Target, a TetR family transcriptional regulator C-terminal domain-containing protein from unclassified Curtobacterium: SLASSADTSVDGADYYRSAYRRFRETIRAGLTADVRDGREPATMDPVRGAKQLLALYDGLRLQSLLTADTDVVDEFDRAATRMRRGWSEQYEQPTYWDIPIAPRT
Binder, the 80-residue minibinder that serves as the first baseline: MSERAIRRLRRRVEEREASGASPEDVATAQRLLDRIIDPDASPALGAVALFFFNGIVGDPPEEVDEFLDDFLADLAADDE

Computed backbone of the complex, before any changes:
Amino acid sequence: SLASSADTSVDGADYYRSAYRRFRETIRAGLTADVRDGREPATMDPVRGAKQLLALYDGLRLQSLLTADTDVVDEFDRAATRMRRGWSEQYEQPTYWDIPIAPRT
Amino acid sequence: MSERAIRRLRRRVEEREASGASPEDVATAQRLLDRIIDPDASPALGAVALFFFNGIVGDPPEEVDEFLDDFLADLAADDE
Repeated sequence: SLASSADTSVDGADYYRSAYRRFRETIRAGLTADVRDGREPATMDPVRGAKQLLALYDGLRLQSLLTADTDVVDEFDRAATRMRRGWSEQYEQPTYWDIPIAPRT
Repeated sequence: MSERAIRRLRRRVEEREASGASPEDVATAQRLLDRIIDPDASPALGAVALFFFNGIVGDPPEEVDEFLDDFLADLAADDE
């Protein structure tokens, strides 16, 4: 993966850092299109979303290299679905992991 | 995505299979390809699927850049 390749020579590492930034930019452009076309809400921040999706990719890729029991497609589908639902919800920006769980009425 | 781009991605799976990829890796690459080529899917999620896919098929860095160029161009042209 791009992250695992950053460990090479200085010239190779610089290339992979550039490719990694380009990868994030591609996701951001896709999210911008998603907002434009109504697949995501206008309040979703494509810059933040791309960072979050890329972090999810990196984590799942790393797990798939280190364990035999990670179905990256299924895990990505599930986690990305939760993110997308969160993008549709209005809530106060969390300052810590203190997100209230509201009881059903 | 163009038919030419789709055929290129399918060929990459075949080449990786011929070079010794496990049946599990081939099946995973195909599941990812289905998401990449889905015209109704989110472009952002398609891009992530492409990156998982490229991790399996082993594309050189310059081919990854070429795919990203094509992907972004398709996004810019998609107004019909």

This post reports predicted structures and predicted effects on binding; nothing in it was measured in a laboratory.

TetR family proteins are bacterial transcription regulators, and their C-terminal domains commonly sense small molecules and form dimers. The modelled site on this one is mostly helical. Its middle is greasy, with F23, T26, I27, L53, Y57, V72, V73 and F76 of the target all within reach of the binder. Charged residues surround that middle: R22 on one side, D34 and R39 on another, D71 and D77 on a third.

Three binder helices meet this surface. Helix 2 brings R31, L32 and R35 to V73, D71 and D77. Helix 3 runs from P43 to F52 across the greasy middle. Helix 4 lies along Y15, R22, T26 and A29, using residues from P61 to L75. Each mutant below is compared with the baseline, meaning the best design so far, and a mutation is carried forward only when the baseline changes.

## R35N

Q: R35 sits on binder helix 2, where it lies against target V73 and forms a salt bridge with target D77. After R35N, is the binder predicted to bind the target more or less avidly?

A: Less avidly, according to the prediction, so the baseline stays as it was. N35 makes no lasting contact with the target. Two neighbors also lose ground: binder R31 no longer touches V73, and binder F52 no longer touches L60. The likely reason is charge and reach, since asparagine is shorter than arginine and has no positive charge to offer D77.

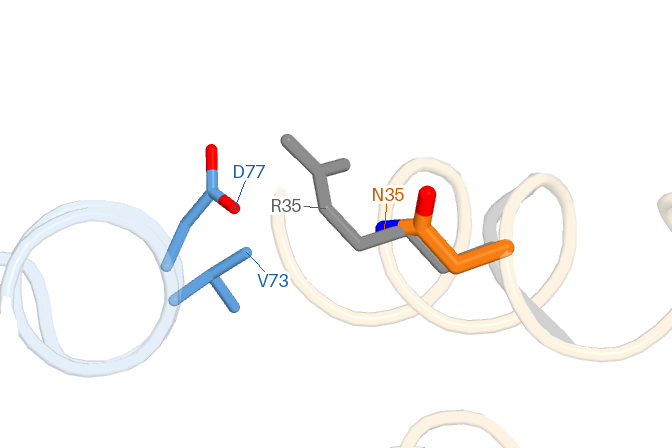
R35N, with the old side chain in gray, the new one in orange and target residues V73 and D77 in blue. Here and below, any dashes link polar atoms that lie close in one sampled model; only those that persist from model to model count as bonds in the text.

## P43K/D79A

Q: P43 opens binder helix 3 and rests against target G30 and R39. D79, near the end of helix 4, has no firm contact. Does P43K/D79A bring about stronger predicted binding than that of the baseline?

A: Yes, stronger binding is predicted, and this mutant becomes the new baseline. K43 keeps G30 and R39 and adds a hydrogen bond from its backbone to target D34. Binder A44 gains a backbone hydrogen bond to D34 too, and A47 now touches T26. A79 comes only loosely near R36, while R35 loses its contact with V73. Lysine may help because its positive charge suits the acidic surroundings of D34, but the two mutations came together and their shares can't be separated.

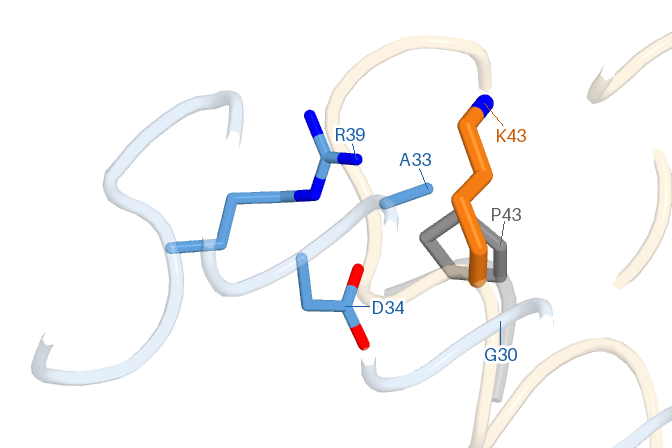
P43K, shown with target residues G30, A33, D34 and R39.

## D69S/L75I

Q: Both residues are on binder helix 4. D69 forms a salt bridge with target R22, and L75 lies against target A29. Is predicted binding to the target preserved in the D69S/L75I variant?

A: Yes, essentially preserved, and the baseline doesn't change. S69 still reaches R22, now through a hydrogen bond instead of a salt bridge, and I75 still covers A29. The probable reason is that both swaps are mild: one polar residue replaces another, and isoleucine is as greasy as leucine and about the same size.

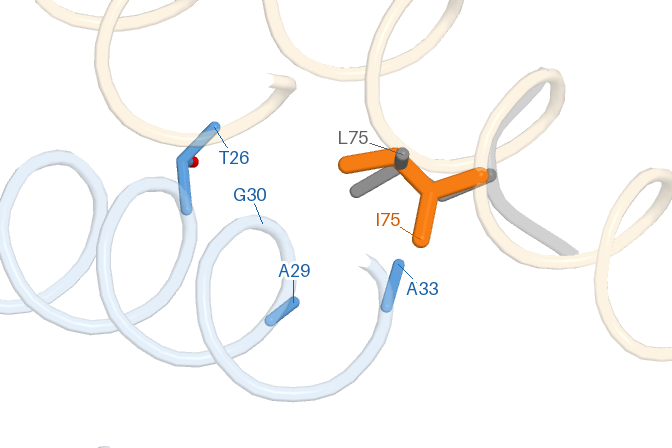
L75I, shown with target residues T26, A29, G30 and A33.

## A47Y

Q: A47 is a small residue on binder helix 3, touching target T26 and I27. Does the A47Y variant still hold onto the target as well as before, by prediction?

A: No, it is predicted to hold on less well, and the baseline stays. Y47 keeps T26 and I27 and even adds F23, so the contacts alone would suggest the opposite result. One possibility is that a bulky ring is costly to fit where the baseline has only a methyl group.

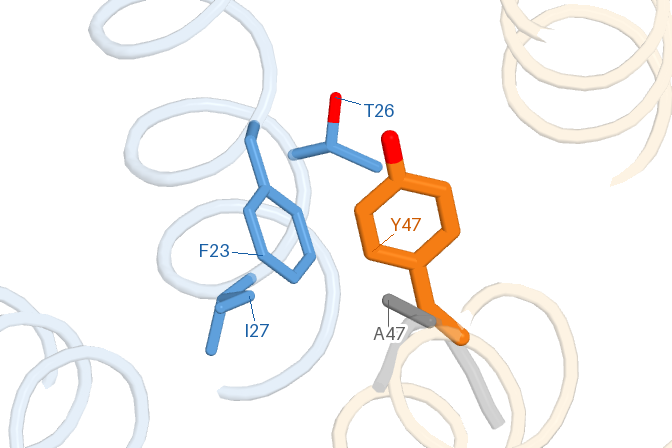
A47Y, shown with target residues F23, T26 and I27.

## R35L/P61A

Q: In the current baseline, binder R35 keeps its salt bridge with target D77 but no longer touches V73. P61, at the start of helix 4, lies against target Y15. In terms of predicted binding, is the R35L/P61A variant an improvement or a regression over the baseline?

A: Neither; it is predicted to perform on par, so nothing is carried forward. L35 finds no lasting partner on the target, while A61 still touches Y15. Binder T28 picks up V73, but A44 loses G30, and L45 loses both L53 and F76. The contacts don't explain why these losses cost nothing. R35N looked harmful in the starting design, but here the background differs and P61A could be masking an effect.

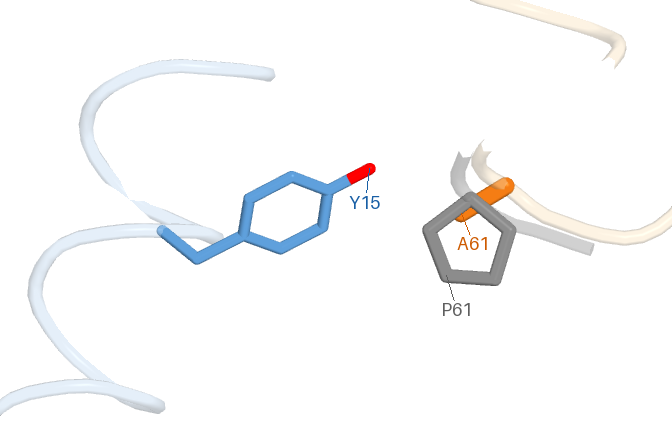
P61A, shown with target residue Y15.

## A44I/F52M

Q: Both residues are on binder helix 3. A44 touches target G30 and L31 and makes a backbone hydrogen bond to D34, while F52 lies against target Y57, V72 and F76. After A44I/F52M, is the binder predicted to bind more or less avidly?

A: Far less avidly, it seems, and the baseline stays. The model can't place this mutant on the target with any confidence, so there are no new contacts to interpret. Isoleucine's extra bulk at position 44 is a reasonable suspect, but the pair doesn't show which mutation does the damage.

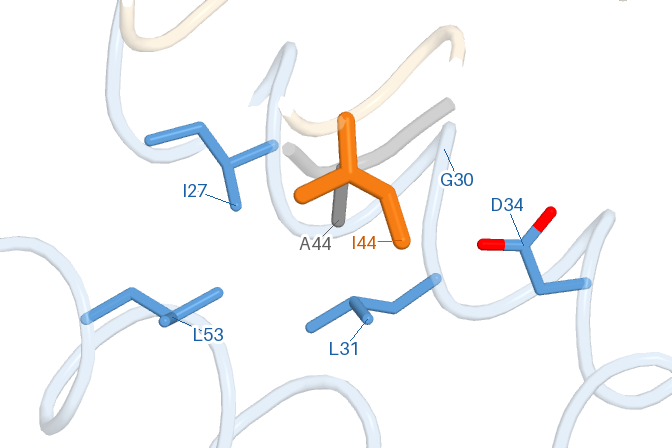
A44I, shown with target residues I27, G30, L31, D34 and L53.

## K43F/F52M

Q: Binder K43 lies against target G30 and R39 and has its backbone hydrogen bond to D34. Binder F52 covers target Y57, V72 and F76. Does K43F/F52M bring about stronger predicted binding than that of the baseline?

A: No, binding is predicted to weaken, and the baseline stays. F43 keeps the earlier contacts, backbone hydrogen bond included, and adds A33. M52 keeps Y57 and F76 but loses V72. Elsewhere, binder L75 gains G30, L45 loses L53, and binder D78 ends up near target D37, where like charges should repel. Phenylalanine also gives up lysine's positive charge in an acidic neighborhood, which may contribute, though the pair leaves the cause open.

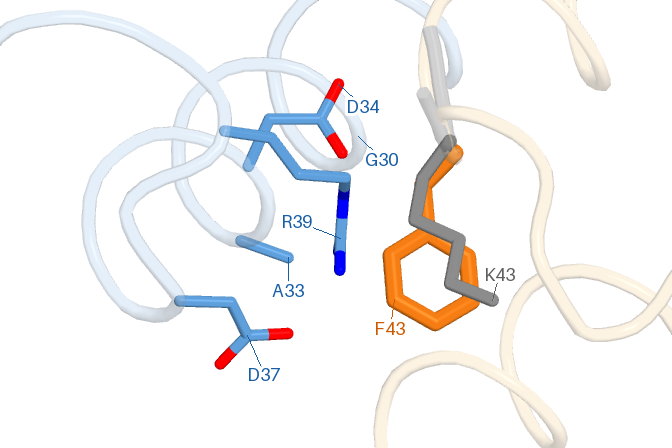
K43F, shown with target residues G30, A33, D34, D37 and R39.

## F71Y

Q: F71 is on binder helix 4 and lies against target T26. Is predicted binding to the target preserved in the F71Y variant?

A: Yes, essentially preserved, and the baseline is unchanged. Y71 makes only glancing contact with T26, a little less than phenylalanine did. Tyrosine is still a large aromatic residue, so the change in character is small, and this single contact with T26 seems to carry little weight.

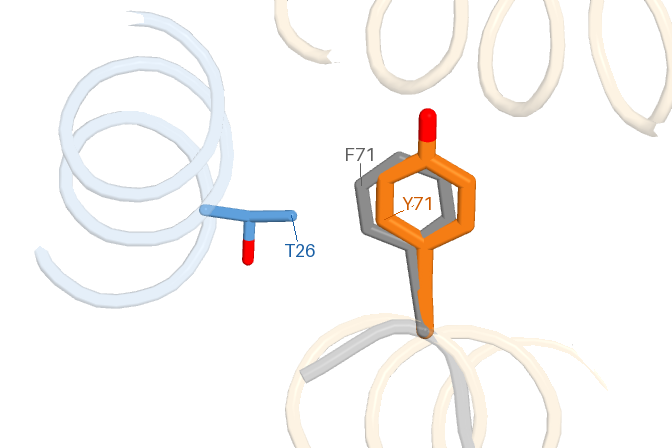
F71Y, shown with target residue T26.

## K43D/A47G

Q: Binder K43 touches target G30 and R39, with a backbone hydrogen bond to D34. Binder A47, one helical turn further along, touches target T26 and I27. Does the K43D/A47G variant still hold onto the target as well as before, by prediction?

A: No, it is predicted to hold on much less well, and the baseline stays. D43 keeps the backbone hydrogen bond and forms a salt bridge with target R39, but it also brings a negative charge close to target D34 and D37. G47 has no side chain to offer and loses its contacts. Binder L72 lets go of T26, while R35 regains V73 and L45 gains A80. Repulsion between like charges probably matters here, though A47G may share the blame.

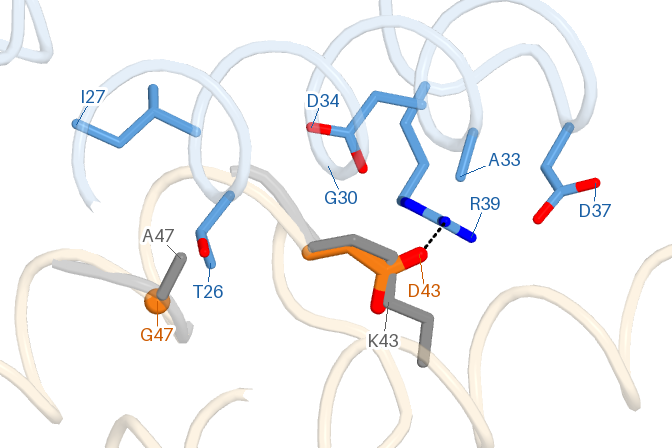
K43D/A47G, shown with target residues T26, I27, G30, A33, D34, D37 and R39.

## F71W

Q: Binder F71 is tested again, this time with the largest aromatic side chain in place of its contact with target T26. In terms of predicted binding, is the F71W variant an improvement or a regression over the baseline?

A: Neither; it is predicted to perform on par, and the baseline stays. W71 still lies against T26, while binder A47 loses its contacts with T26 and I27. As with tyrosine, one large aromatic residue seems able to stand in for another at this position.

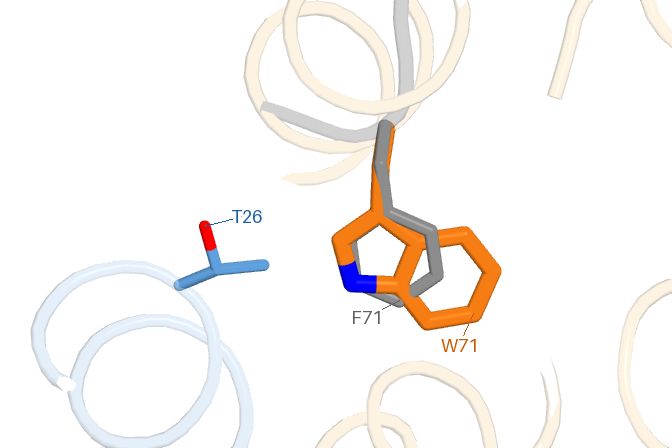
F71W, shown with target residue T26.

## E62I

Q: E62 is near the start of binder helix 4. In the baseline it has no firm contact with the target. After E62I, is the binder predicted to bind more or less avidly?

A: Apparently neither; predicted binding looks unchanged, and so does the baseline. I62 only grazes target Y15. A swap from charged to greasy probably matters little where neither side chain engages the target firmly.

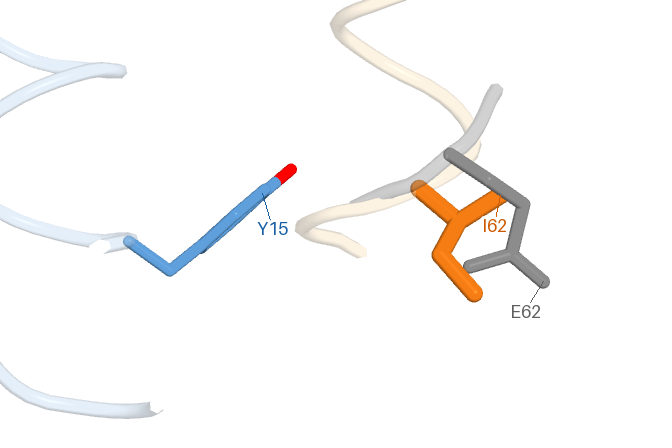
E62I, shown with target residue Y15.

## F52Y

Q: Binder F52 lies against target Y57, V72 and F76 from helix 3. Tyrosine keeps the ring and adds a hydroxyl group. Does F52Y bring about stronger predicted binding than that of the baseline?

A: No; predicted binding matches the baseline, which stays in place. Y52 keeps all three contacts, and its side chain adds a hydrogen bond to the backbone of target Y57. The extra bond brings no visible gain, perhaps because the hydroxyl group gives up contact with water to form it.

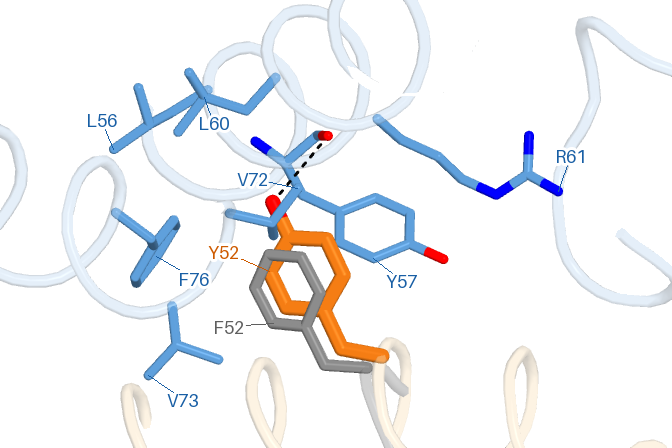
F52Y, shown with target residues L56, Y57, L60, R61, V72, V73 and F76.

## L32V/L75A

Q: Binder L32, on helix 2, lies against target V73. Binder L75, on helix 4, lies against target A29. Is predicted binding to the target preserved in the L32V/L75A variant?

A: No, it's predicted to be reduced, and the baseline stays. V32 still touches V73. A75 loses A29 and comes only marginally near A33, and binder F71 loses T26. Both mutations trim greasy side chains, so a less well filled interface is the likely reason, but the pair doesn't show which one matters more.

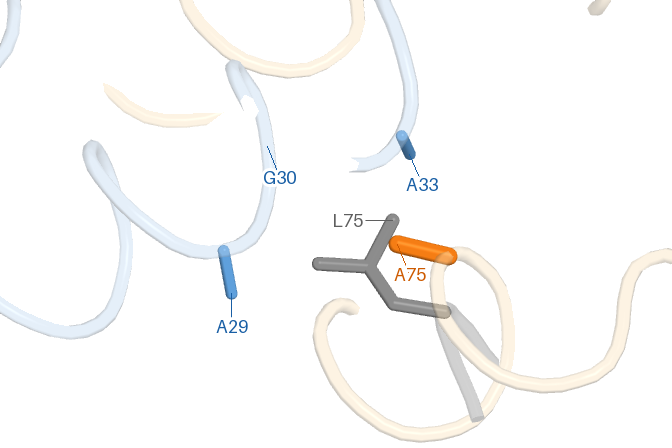
L75A, shown with target residues A29, G30 and A33.

## F52H

Q: Position 52 on binder helix 3 comes up again, with phenylalanine still touching target Y57, V72 and F76. Does the F52H variant hold onto the target as well as before, by prediction?

A: Yes, and even better, so F52H joins P43K/D79A in the new baseline. H52 keeps Y57 and V72 but gives up F76. Around it, binder F51 gains L54 and V64 gains F23, while A44 loses G30. Histidine is aromatic like phenylalanine but more polar, which may suit a spot at the edge of the greasy middle. The contacts by themselves don't settle the reason.

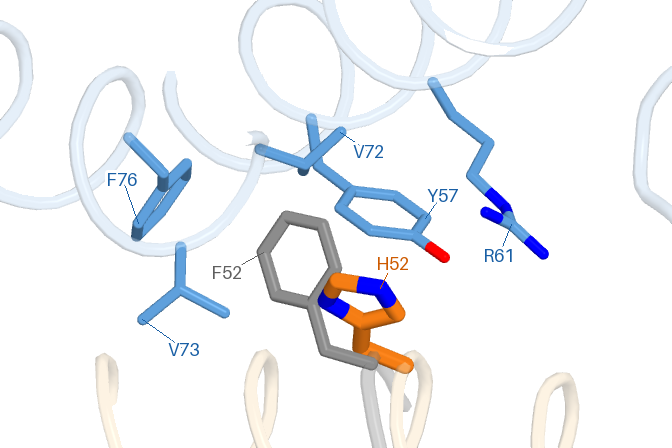
F52H, shown with target residues Y57, R61, V72, V73 and F76.

## N54K

Q: N54 is near the end of binder helix 3 and only brushes target F23. In terms of predicted binding, is the N54K variant an improvement or a regression over the baseline?

A: A regression, by prediction, and the baseline stays. K54 has no lasting contact of its own. Binder F51 loses L54 and Y57, and P61 loses Y15. A longer, charged side chain beside greasy F23 may be a poor match, and the losses nearby are consistent with a disturbed fit.

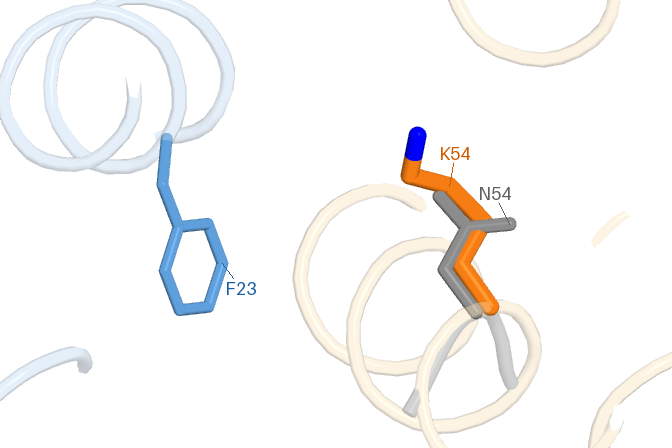
N54K, shown with target residue F23.

## A41R

Q: A41 is in the loop before binder helix 3 and sits only loosely near target R39. After A41R, is the binder predicted to bind more or less avidly?

A: Far less avidly, it seems, and the baseline stays. R41 does form a salt bridge with target D77, yet binder H52 loses V72 and A79 loses R36. D77 already has a partner in the baseline, binder R35, so a second arginine may add little there. The contacts don't account for so large a drop.

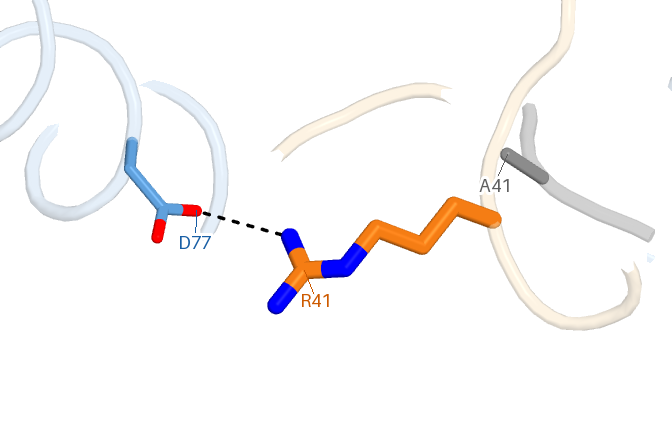
A41R, shown with target residue D77.

## V48A

Q: V48 is in the middle of binder helix 3, against target I27, Y57 and F76. Does V48A bring about stronger predicted binding than that of the baseline?

A: No, binding is predicted to weaken, and the baseline stays. A48 keeps Y57 and F76 but loses I27, while binder F51 gains D58. Alanine is smaller than valine, so it probably fills less of the greasy middle.

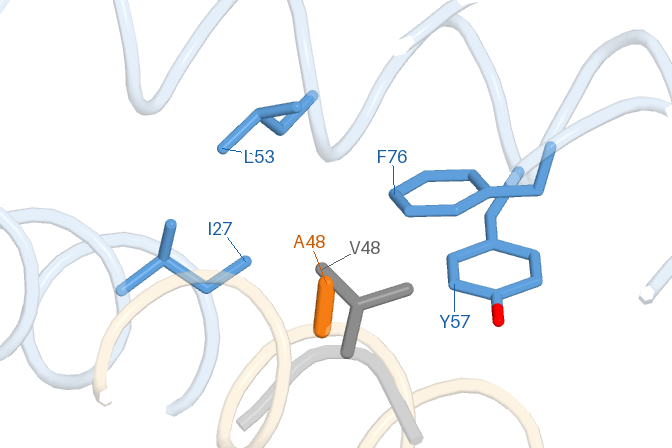
V48A, shown with target residues I27, L53, Y57 and F76.

## F51L/D69A

Q: Binder F51, on helix 3, touches target L2, F23, L54 and Y57. Binder D69, on helix 4, forms a salt bridge with target R22. Is predicted binding to the target preserved in the F51L/D69A variant?

A: No, it's predicted to be reduced, and the baseline stays. L51 keeps F23 and Y57 but loses L2 and L54. A69 has no contact with the target, and binder L68 also loses R22. The mutant gives up both an aromatic ring and a negative charge facing R22. Either loss could explain the result, and the pair can't tell them apart.

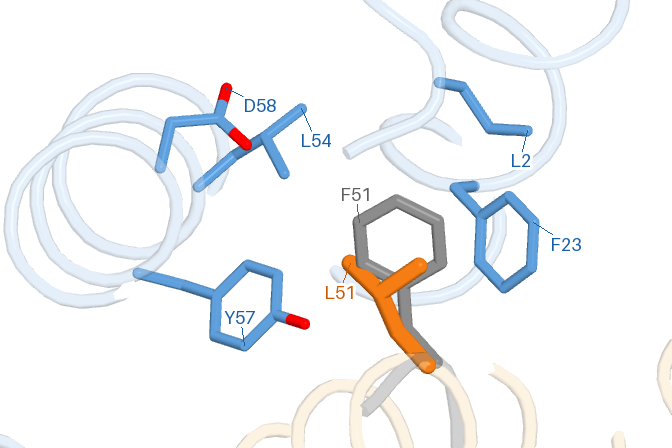
F51L, shown with target residues L2, F23, L54, Y57 and D58.

## The best design

The best design overall is the F52H mutant, which carries P43K, D79A and F52H. It is predicted to bind far better than the starting design, and its modelled interface is a confident one.

Final binder: MSERAIRRLRRRVEEREASGASPEDVATAQRLLDRIIDPDASKALGAVALFHFNGIVGDPPEEVDEFLDDFLADLAADAE

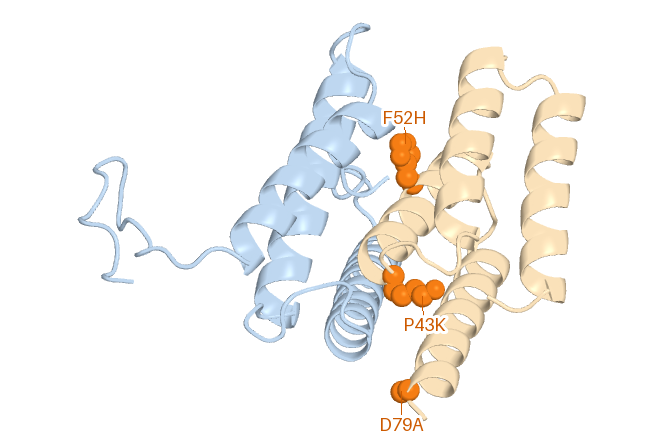
The whole final complex, with the target in pale blue, the binder in pale orange and the side chains that differ from the start as orange spheres.

## What this target wants from a binder

The predictions favor a helix 3 that fits the greasy middle closely. Position 48 wants a side chain of valine's size, since alanine alone weakens predicted binding. Position 47 wants alanine: tyrosine alone is worse, and glycine is worse in a pair. Position 52 favors an aromatic residue, with histidine ahead of phenylalanine and tyrosine; methionine appears only in weaker pairs. Phenylalanine at 51 has the broadest greasy contact, though leucine was tested only alongside D69A.

Charge matters around that middle. Near D34 and D37, lysine at 43 looks better than aspartate or phenylalanine, although every test there was paired. Arginine at 35 suits D77, but its importance is uncertain: asparagine hurt the starting design, while leucine, paired with P61A, cost nothing later. Facing R22, binder D65 and D69 supply matching charge. Serine at 69 was tolerated alongside L75I, and alanine there was part of a weaker pair.

Helix 4 is more forgiving in places. Position 71 accepts any of the three large aromatic residues tried, and position 62 takes glutamate or isoleucine. Position 75 seems to want leucine or isoleucine, with alanine suspect.

The predictions advise against arginine at 41 and lysine at 54, even though neither original residue does much itself. They also urge caution about bulk at 44. A new contact is no guarantee of a gain: A47Y and A41R both add one, and both are predicted to bind less well.